Editing a minibinder against a DUF4442 protein

The starting design is an 85-residue minibinder that meets its target with a strand and a helix. The target is a DUF4442 domain-containing protein, or possibly one domain of it, from a Cyclobacteriaceae bacterium.

Target sequence: MKDLKKAQRMLWLFGFFKIPLIGFVKPKLLELTDKRMVVKIRLRRKTKNHLGSMYFGSLAIGADLAGAFQSFYIADKMKVKLSIVFKNFEASFLKRPESDVYFISEEGFTIKEMVEETIKTKERVTKDIKISAVTGYPINPEVVSEFVLGLSVKDKS

Starting binder: QEEEDDDDDEQGSMTISLVIEYDPDDDGELVTVHVTVTIHHPNGDETVIKFEFRRRAEAPDHDFNLYLILDVLLDLDDLWDRFQQ

This is the structural model for those sequences.
């Protein structure tokens, strides 16, 4: 899919030039549709010492990436410049992830509607979006964390 | 009957909620972050910890709020591990 390869290059540039910490987790974009985005973050070698699992910070990076990059990608397709921030962040850490983690967003239609609204009204639009973090994707997914992000966007075009 | 391996299913969980109080359209603003940590113990009890802190919102890096979130989560990662021991 041409869109997936383009989005992966944008994600790589986003991670290396805008927020280098994201680049160090080496995120991989696995799925991208109008509604859905799946980003993979691998469990790396040093996370297994006495802790045995992925740090909360890495999980937050994955969730932030799934929400913020999805918003950026949708805005880019619509040729719109956005201010993108989070007004709130909620994370539920349910199980310690002991393998690679996949961050799943199904909020693409919601985000597109938010972008259309801020273009029309010229006002900031804020709405909660949900990201799930799972292990074992796609064969036997198990939810390890859930995130609610207060996505807030404003048209700056 | 041997006891089932239910300890992992009854393991507690932690919810961390941040509310970031600011006007994202103003630069150089002092941002207040309200944090609620809820620890869901395996026995069904809850422990709730609330605190707040302030940071100056400076261009360029605060649009994503990621560093505020990471600052909180790095401090709290150790707390979750200590509850598991």
């Amino acid at each position: 899919m041409k869109d997936l390869k383009k989005a992966q290059r944008m994600l790589w540039l986003f991670g290396f030039f805008k927020i280098p910490l994201i680049g160090f987790v080496k995120p991989k974009l696995l799925e991208l549709t109008d509604k859905r985005m799946v980003v993979k973050i691998r469990l790396r070698r040093k996370t297994k010492n006495h802790l045995g699992s992925m740090y909360f910070g890495s999980l937050a990076i994955g969730a932030d990436l799934a929400g913020a990059f999805q918003s950026f990608y949708i805005a880019d397709k619509m040729k719109v410049k956005l201010s993108i921030v989070f007004k709130n962040f909620e994370a539920s850490f349910l199980k310690r992830p002991e393998s690679d983690v996949y961050f799943i967003s199904e909020e693409g239609f919601t985000i597109k509607e938010m972008v259309e609204e801020t273009i029309k009204t010229k006002e900031r639009v804020t709405k909660d979006i949900k990201i799930s973090a799972v292990t074992g994707y796609p064969i036997n997914p198990e939810v390890v964390s859930e995130f609610v992000l207060g996505l807030s966007v404003k048209d700056k075009s | 009957q041997e006891e089932e391996d239910d300890d992992d299913d009854e393991q507690g969980s932690m919810t961390i909620s941040l509310v970031i109080e600011y006007d994202p359209d103003d630069d150089g603003e002092l941002v207040t972050v309200h944090v609620t940590v809820t620890i869901h113990h395996p026995n069904g009890d809850e422990t709730v910890i609330k605190f707040e802190f302030r940071r100056r919102a400076e261009a360029p890096d605060h649009d994503f709020n990621l560093y505020l979130i990471l600052d909180v989560l790095l401090d709290l990662d150790d707390l979750w591990d200590r509850f598991q021991q």

The binder's first strand pairs with the target's strand from Lys87 to Phe93 through backbone hydrogen bonds. Its helix lies across the target's Phe56, Gly57, Ile61, Phe86 and Phe89, and reaches Arg96 with a salt bridge. All structures and outcomes here are computed by a model, and no binding has been measured. Every edit is in the binder, and each design is compared with the best so far, the working design.

Problem: Phe64 has no steady target contact, while Leu70 rests on the target's Gly57 and Ile61. What does F64L/L70H do?

Solution: It is predicted to be harmful. Leu64 makes no lasting contact either, and His70 trades the target's Ile61 for Leu21. A polar ring may suit this greasy patch poorly, though the edits are not separated.

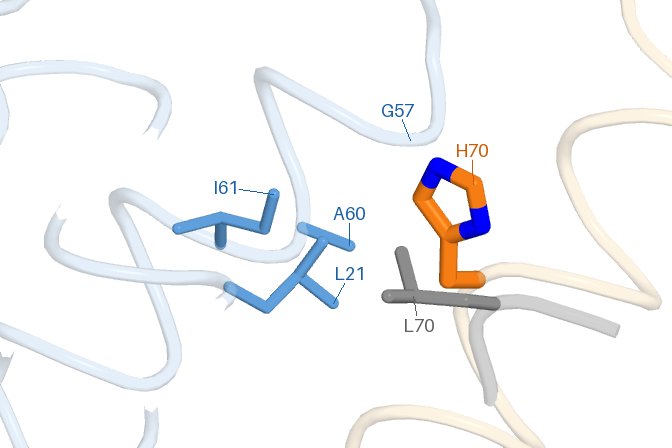
L70H beside the target's Leu21, Gly57 and Ile61, with the old side chain gray, the new one orange and target residues blue. Throughout, dashed lines are the polar contacts of just the one model drawn; the text goes by what most predictions agree on, which may be fewer bonds.

Problem: Asp25 forms salt bridges with the target's Arg124, Lys154 and Lys156. Asp77 touches the target's Phe56 and hydrogen-bonds to its backbone. How does D25I/D77E fare?

Solution: It comes out ahead in the prediction and becomes the working design. Ile25 swaps the salt bridges for packing on the target's Val85, Lys87 and Arg124. Glu77 keeps its hold on the target's Phe56, adding contact with Tyr55 and a hydrogen bond to Asn49. Its longer reach plausibly helps, but either edit could be responsible.

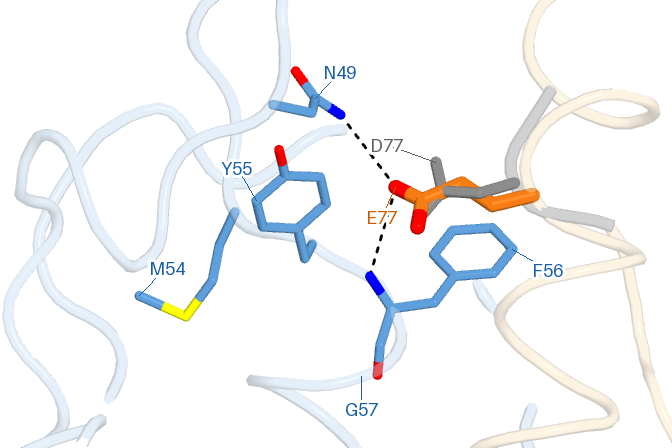
D77E with the target's Asn49, Tyr55 and Phe56.

Problem: Ile69 sits against the target's Phe86 and Phe89, and Trp80 against its Phe56. What happens with I69V/W80F?

Solution: The pair is predicted to be harmless, and the working design stays. Val69 retains only the target's Phe89, while Phe80 still meets Phe56. Both sites seem to tolerate a somewhat smaller hydrophobic group.

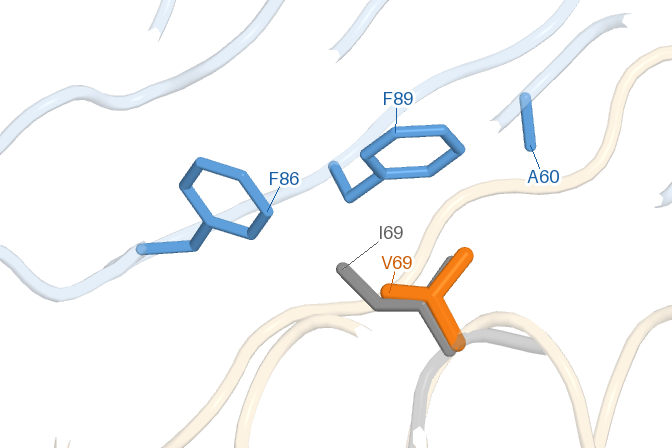
I69V near the target's Phe86 and Phe89.

Problem: Tyr67 contacts the target's Ile19 and Leu21, and Leu73 its Phe56 and Phe93. Where does Y67W/L73A land?

Solution: It falls behind in the prediction. Trp67 keeps only the target's Leu21, and Ala73 merely grazes Phe56 and Gly57. The binder shifts, and its strand pairs with different target residues. Losing leucine's bulk against the two rings is a plausible cause, though the tryptophan may contribute.

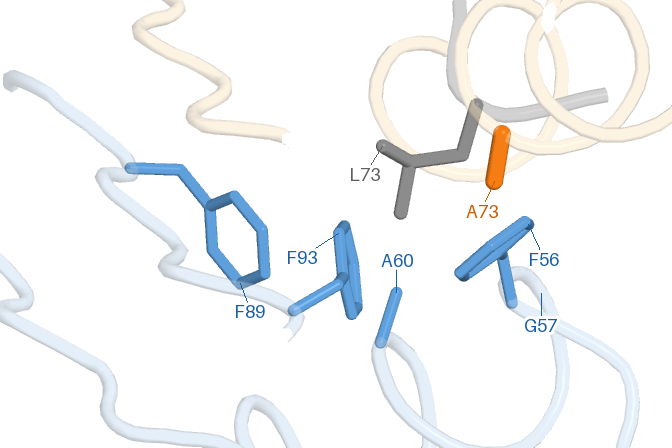
L73A with the target's Phe56, Gly57 and Phe93.

Problem: Asp61, in a loop, brushes the target's Ile84 and Val85, while Glu77 engages its Asn49, Tyr55 and Phe56. What about D61P/E77K?

Solution: This design is less likely to bind, by the model. Pro61 remains marginal to the interface. Lys77 lies against the target's Ser53 and Phe56 without either of glutamate's hydrogen bonds, perhaps because its amine cannot accept them. The proline's share is unclear.

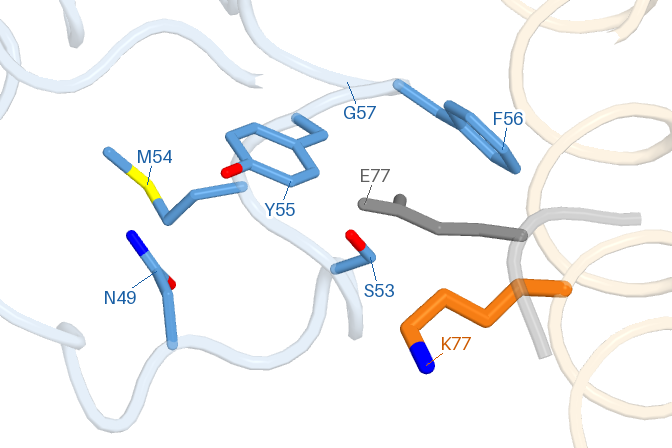
E77K among the target's Asn49, Ser53, Tyr55 and Phe56.

Problem: Asp81 touches the target's Leu51 and pairs with its Arg96. What does D81H change?

Solution: The prediction is about level, so the edit is not kept. His81 stays on the target's Leu51 and hydrogen-bonds to Asn49, which may make up for the lost salt bridge.

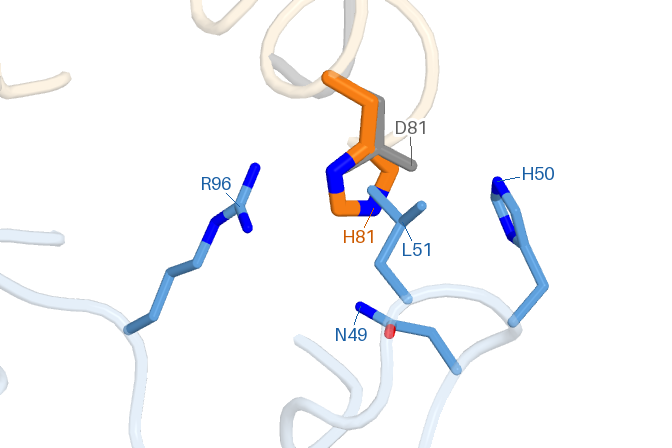
D81H near the target's Asn49, Leu51 and Arg96.

Problem: Met14 and Ile20 hydrogen-bond through their backbones to the target's Phe93 and Lys87, respectively. How does M14I/I20F compare?

Solution: It is predicted to be helpful, and both edits join the working design. The backbone bonds survive, while Ile14 now presses on the target's Phe56 and Phe93, and Phe20 on its Phe86 and Lys87. Added hydrophobic contact at both ends of the pairing likely explains the gain, though neither edit is isolated.

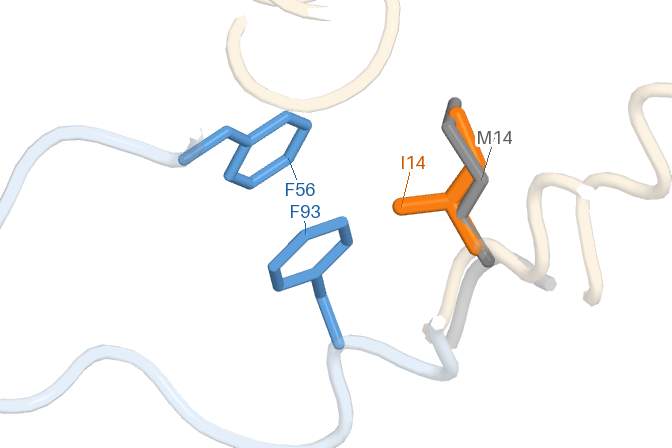
M14I beside the target's Phe56 and Phe93.

Problem: Ile16 leans on the target's Phe56 and Phe93 and pairs with the backbone of Ala91. What comes of I16V?

Solution: It is predicted to be harmless, with no gain to carry forward. Val16 keeps the backbone bond and touches the target's Ala91 instead of the rings. The binder's Ile14 also loses those rings, but its Leu18 picks up the target's Phe89 and its Leu76 picks up Phe56, possibly compensating.

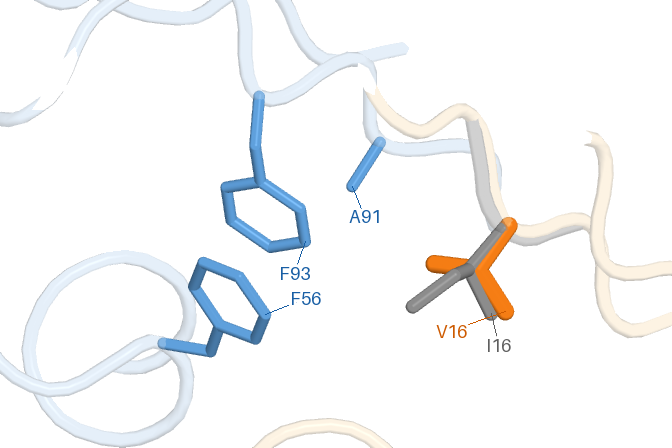
I16V with the target's Phe56, Ala91 and Phe93.

Problem: In the working design, Tyr67 only skims the target's Leu21. What is the effect of Y67S?

Solution: The model sees little difference, and tyrosine stays. Ser67 has no consistent target contact, suggesting that the ring contributes little.

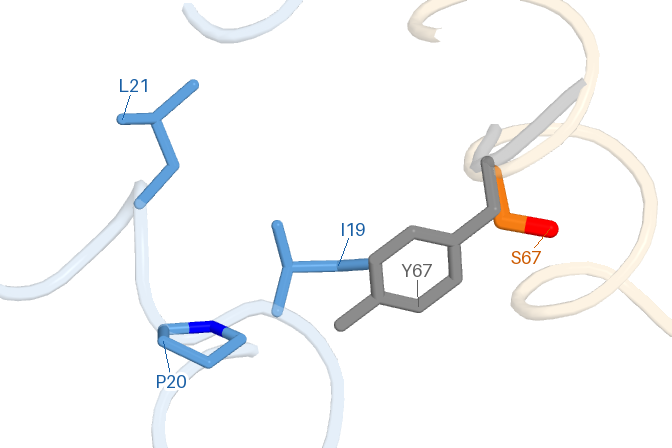
Y67S near the target's Ile19, Pro20 and Leu21.

Problem: Phe20 covers the target's Phe86 and Lys87, while Leu76 just reaches its Phe56. How does F20A/L76M do?

Solution: It comes out behind in the prediction. Ala20 keeps only its backbone bond to the target's Lys87, and Met76 finds no stable partner. The missing ring is the likelier cause, since Leu76 had little contact to lose.

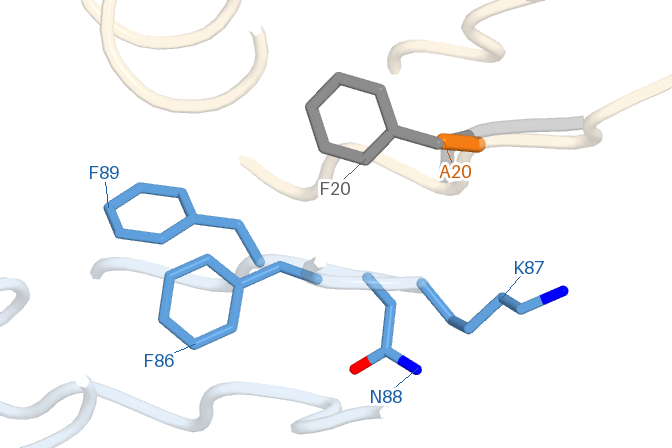
F20A with the target's Phe86, Lys87 and Asn88.

Problem: Ile16 meets the target's Phe56, Ala91 and Phe93, and Leu66 its Ile19 and Asp64. What follows from I16T/L66R?

Solution: The design is far less likely to bind, by the model, which cannot place it reliably on the target. There are no new contacts to interpret. Valine is tolerated at position 16, so the trouble may be polarity there, the long charged arginine at 66, or both.

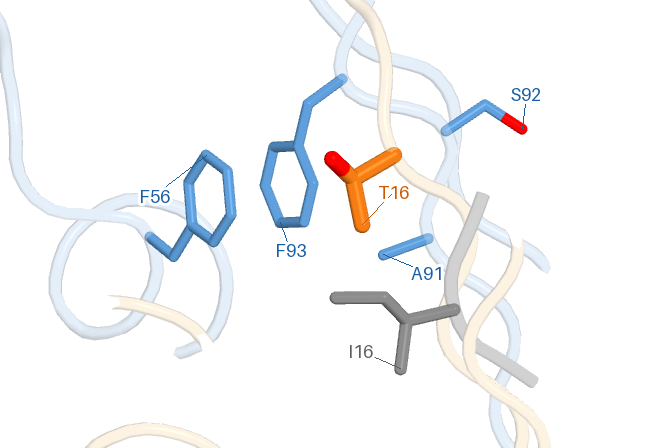
I16T laid onto the earlier design's pose, with the target's Phe56, Ala91 and Phe93.

Problem: Leu18 shares a backbone hydrogen bond with the target's Phe89. What does L18M bring?

Solution: It is predicted to be harmless and is not adopted. Met18 preserves the bond and nestles against that residue's ring, so either flexible hydrophobic side chain appears to serve.

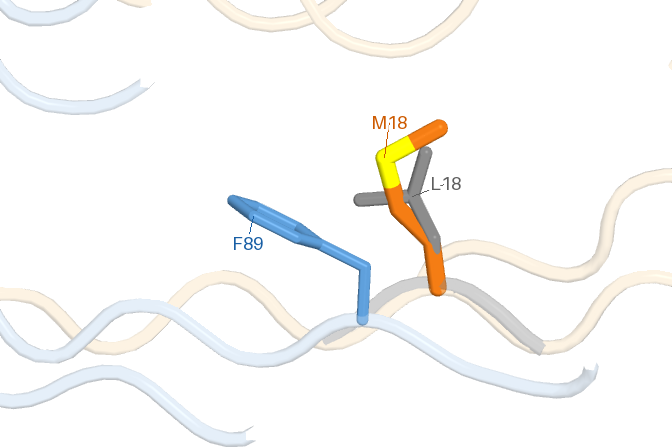
L18M beside the target's Phe89.

Problem: Asn65 touches the target's Val85 and Phe86 and hydrogen-bonds to the Phe86 backbone. How does N65D turn out?

Solution: This design is more likely to bind, by the model, and becomes the working design. Asp65 keeps both interactions with the target's Phe86. The binder's Leu18 gains the target's Phe89 and its Phe20 gains Asn88, while its Ile25 and Asp26 leave Arg124. A carboxylate may accept the backbone hydrogen bond more strongly, but the contacts alone do not settle the reason.

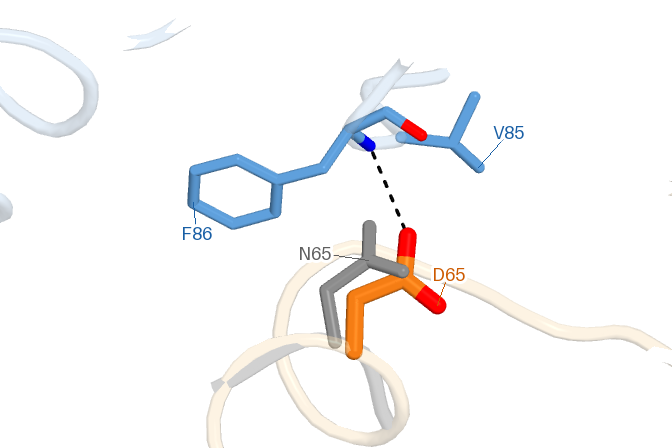
N65D with the target's Val85 and Phe86.

Problem: Leu18 now rests on the target's Phe89, and Phe20 on its Phe86, Lys87 and Asn88. What does L18M/F20Y do?

Solution: It lands far behind in the prediction. Both new residues keep the same partners, although the binder's Ile14, Thr15 and Ile16 lose contacts farther along the strand. L18M alone was neutral before N65D, so suspicion falls on tyrosine's hydroxyl or on the combination. The local contacts do not explain so large a drop.

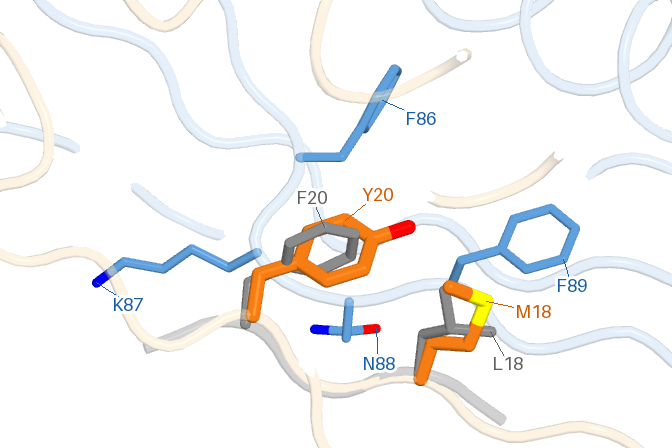
F20Y/L18M along the target's Phe86, Lys87, Asn88 and Phe89.

Problem: Glu77 hydrogen-bonds to the target's Asn49 and Phe56 backbone and lies against Tyr55 and Phe56. What does E77K do by itself?

Solution: It is predicted to be very harmful. Lys77 gives up all those contacts and only brushes the target's His50, and the binder's Asp81 loses its salt bridge to the target's Arg96. This site apparently wants a hydrogen-bond acceptor, which would also account for the result with D61P/E77K.

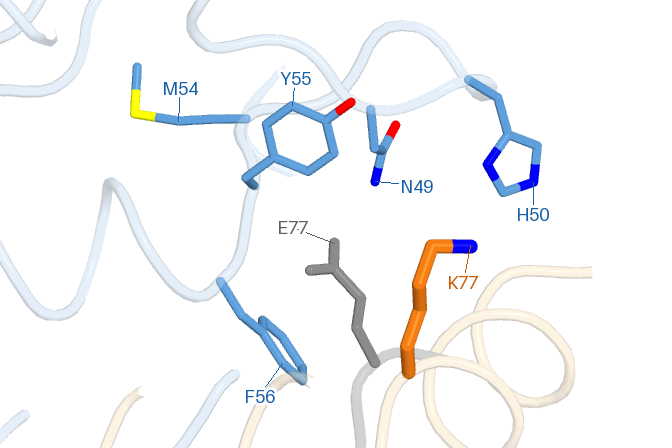
E77K near the target's Asn49, His50, Tyr55 and Phe56.

The best design overall carries M14I/I20F/D25I/N65D/D77E. It comes out far ahead of the start in the prediction, with a confidently modelled interface.

Final binder: QEEEDDDDDEQGSITISLVFEYDPIDDGELVTVHVTVTIHHPNGDETVIKFEFRRRAEAPDHDFDLYLILDVLLDLEDLWDRFQQ

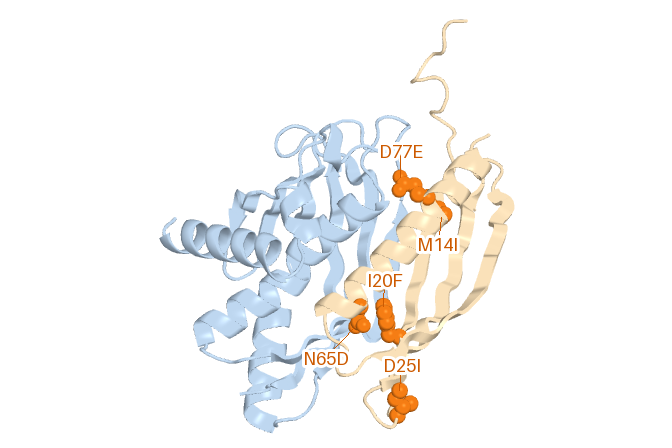
The final complex, with the target pale blue, the binder pale orange and the side chains that differ from the start as orange spheres.

For this target, the predictions favor a binder strand paired along the target's Lys87 to Phe93, with hydrophobic side chains at binder positions 14, 16, 18 and 20. Isoleucine suits 14, isoleucine or valine 16, leucine 18 and phenylalanine 20. On the binder's helix, they favor nonpolar residues at 66, 69, 70 and 73 to cover the target's greasy face, flanked by two acids: Asp65 at the target's Phe86 backbone, and Glu77 at its Asn49 and Phe56. The binder's His62 also sits in a cluster that includes the target's Phe14, Asp64, Phe72 and Phe86, though it is never edited. Binder positions 67, 80 and 81 tolerate the serine, phenylalanine and histidine tried there, respectively.

The clearest thing the predictions disfavor is lysine at binder position 77. With less certainty, because these edits come in pairs, they also argue against alanine at 20 or 73, tyrosine at 20, and polar or charged replacements at 16, 66 and 70.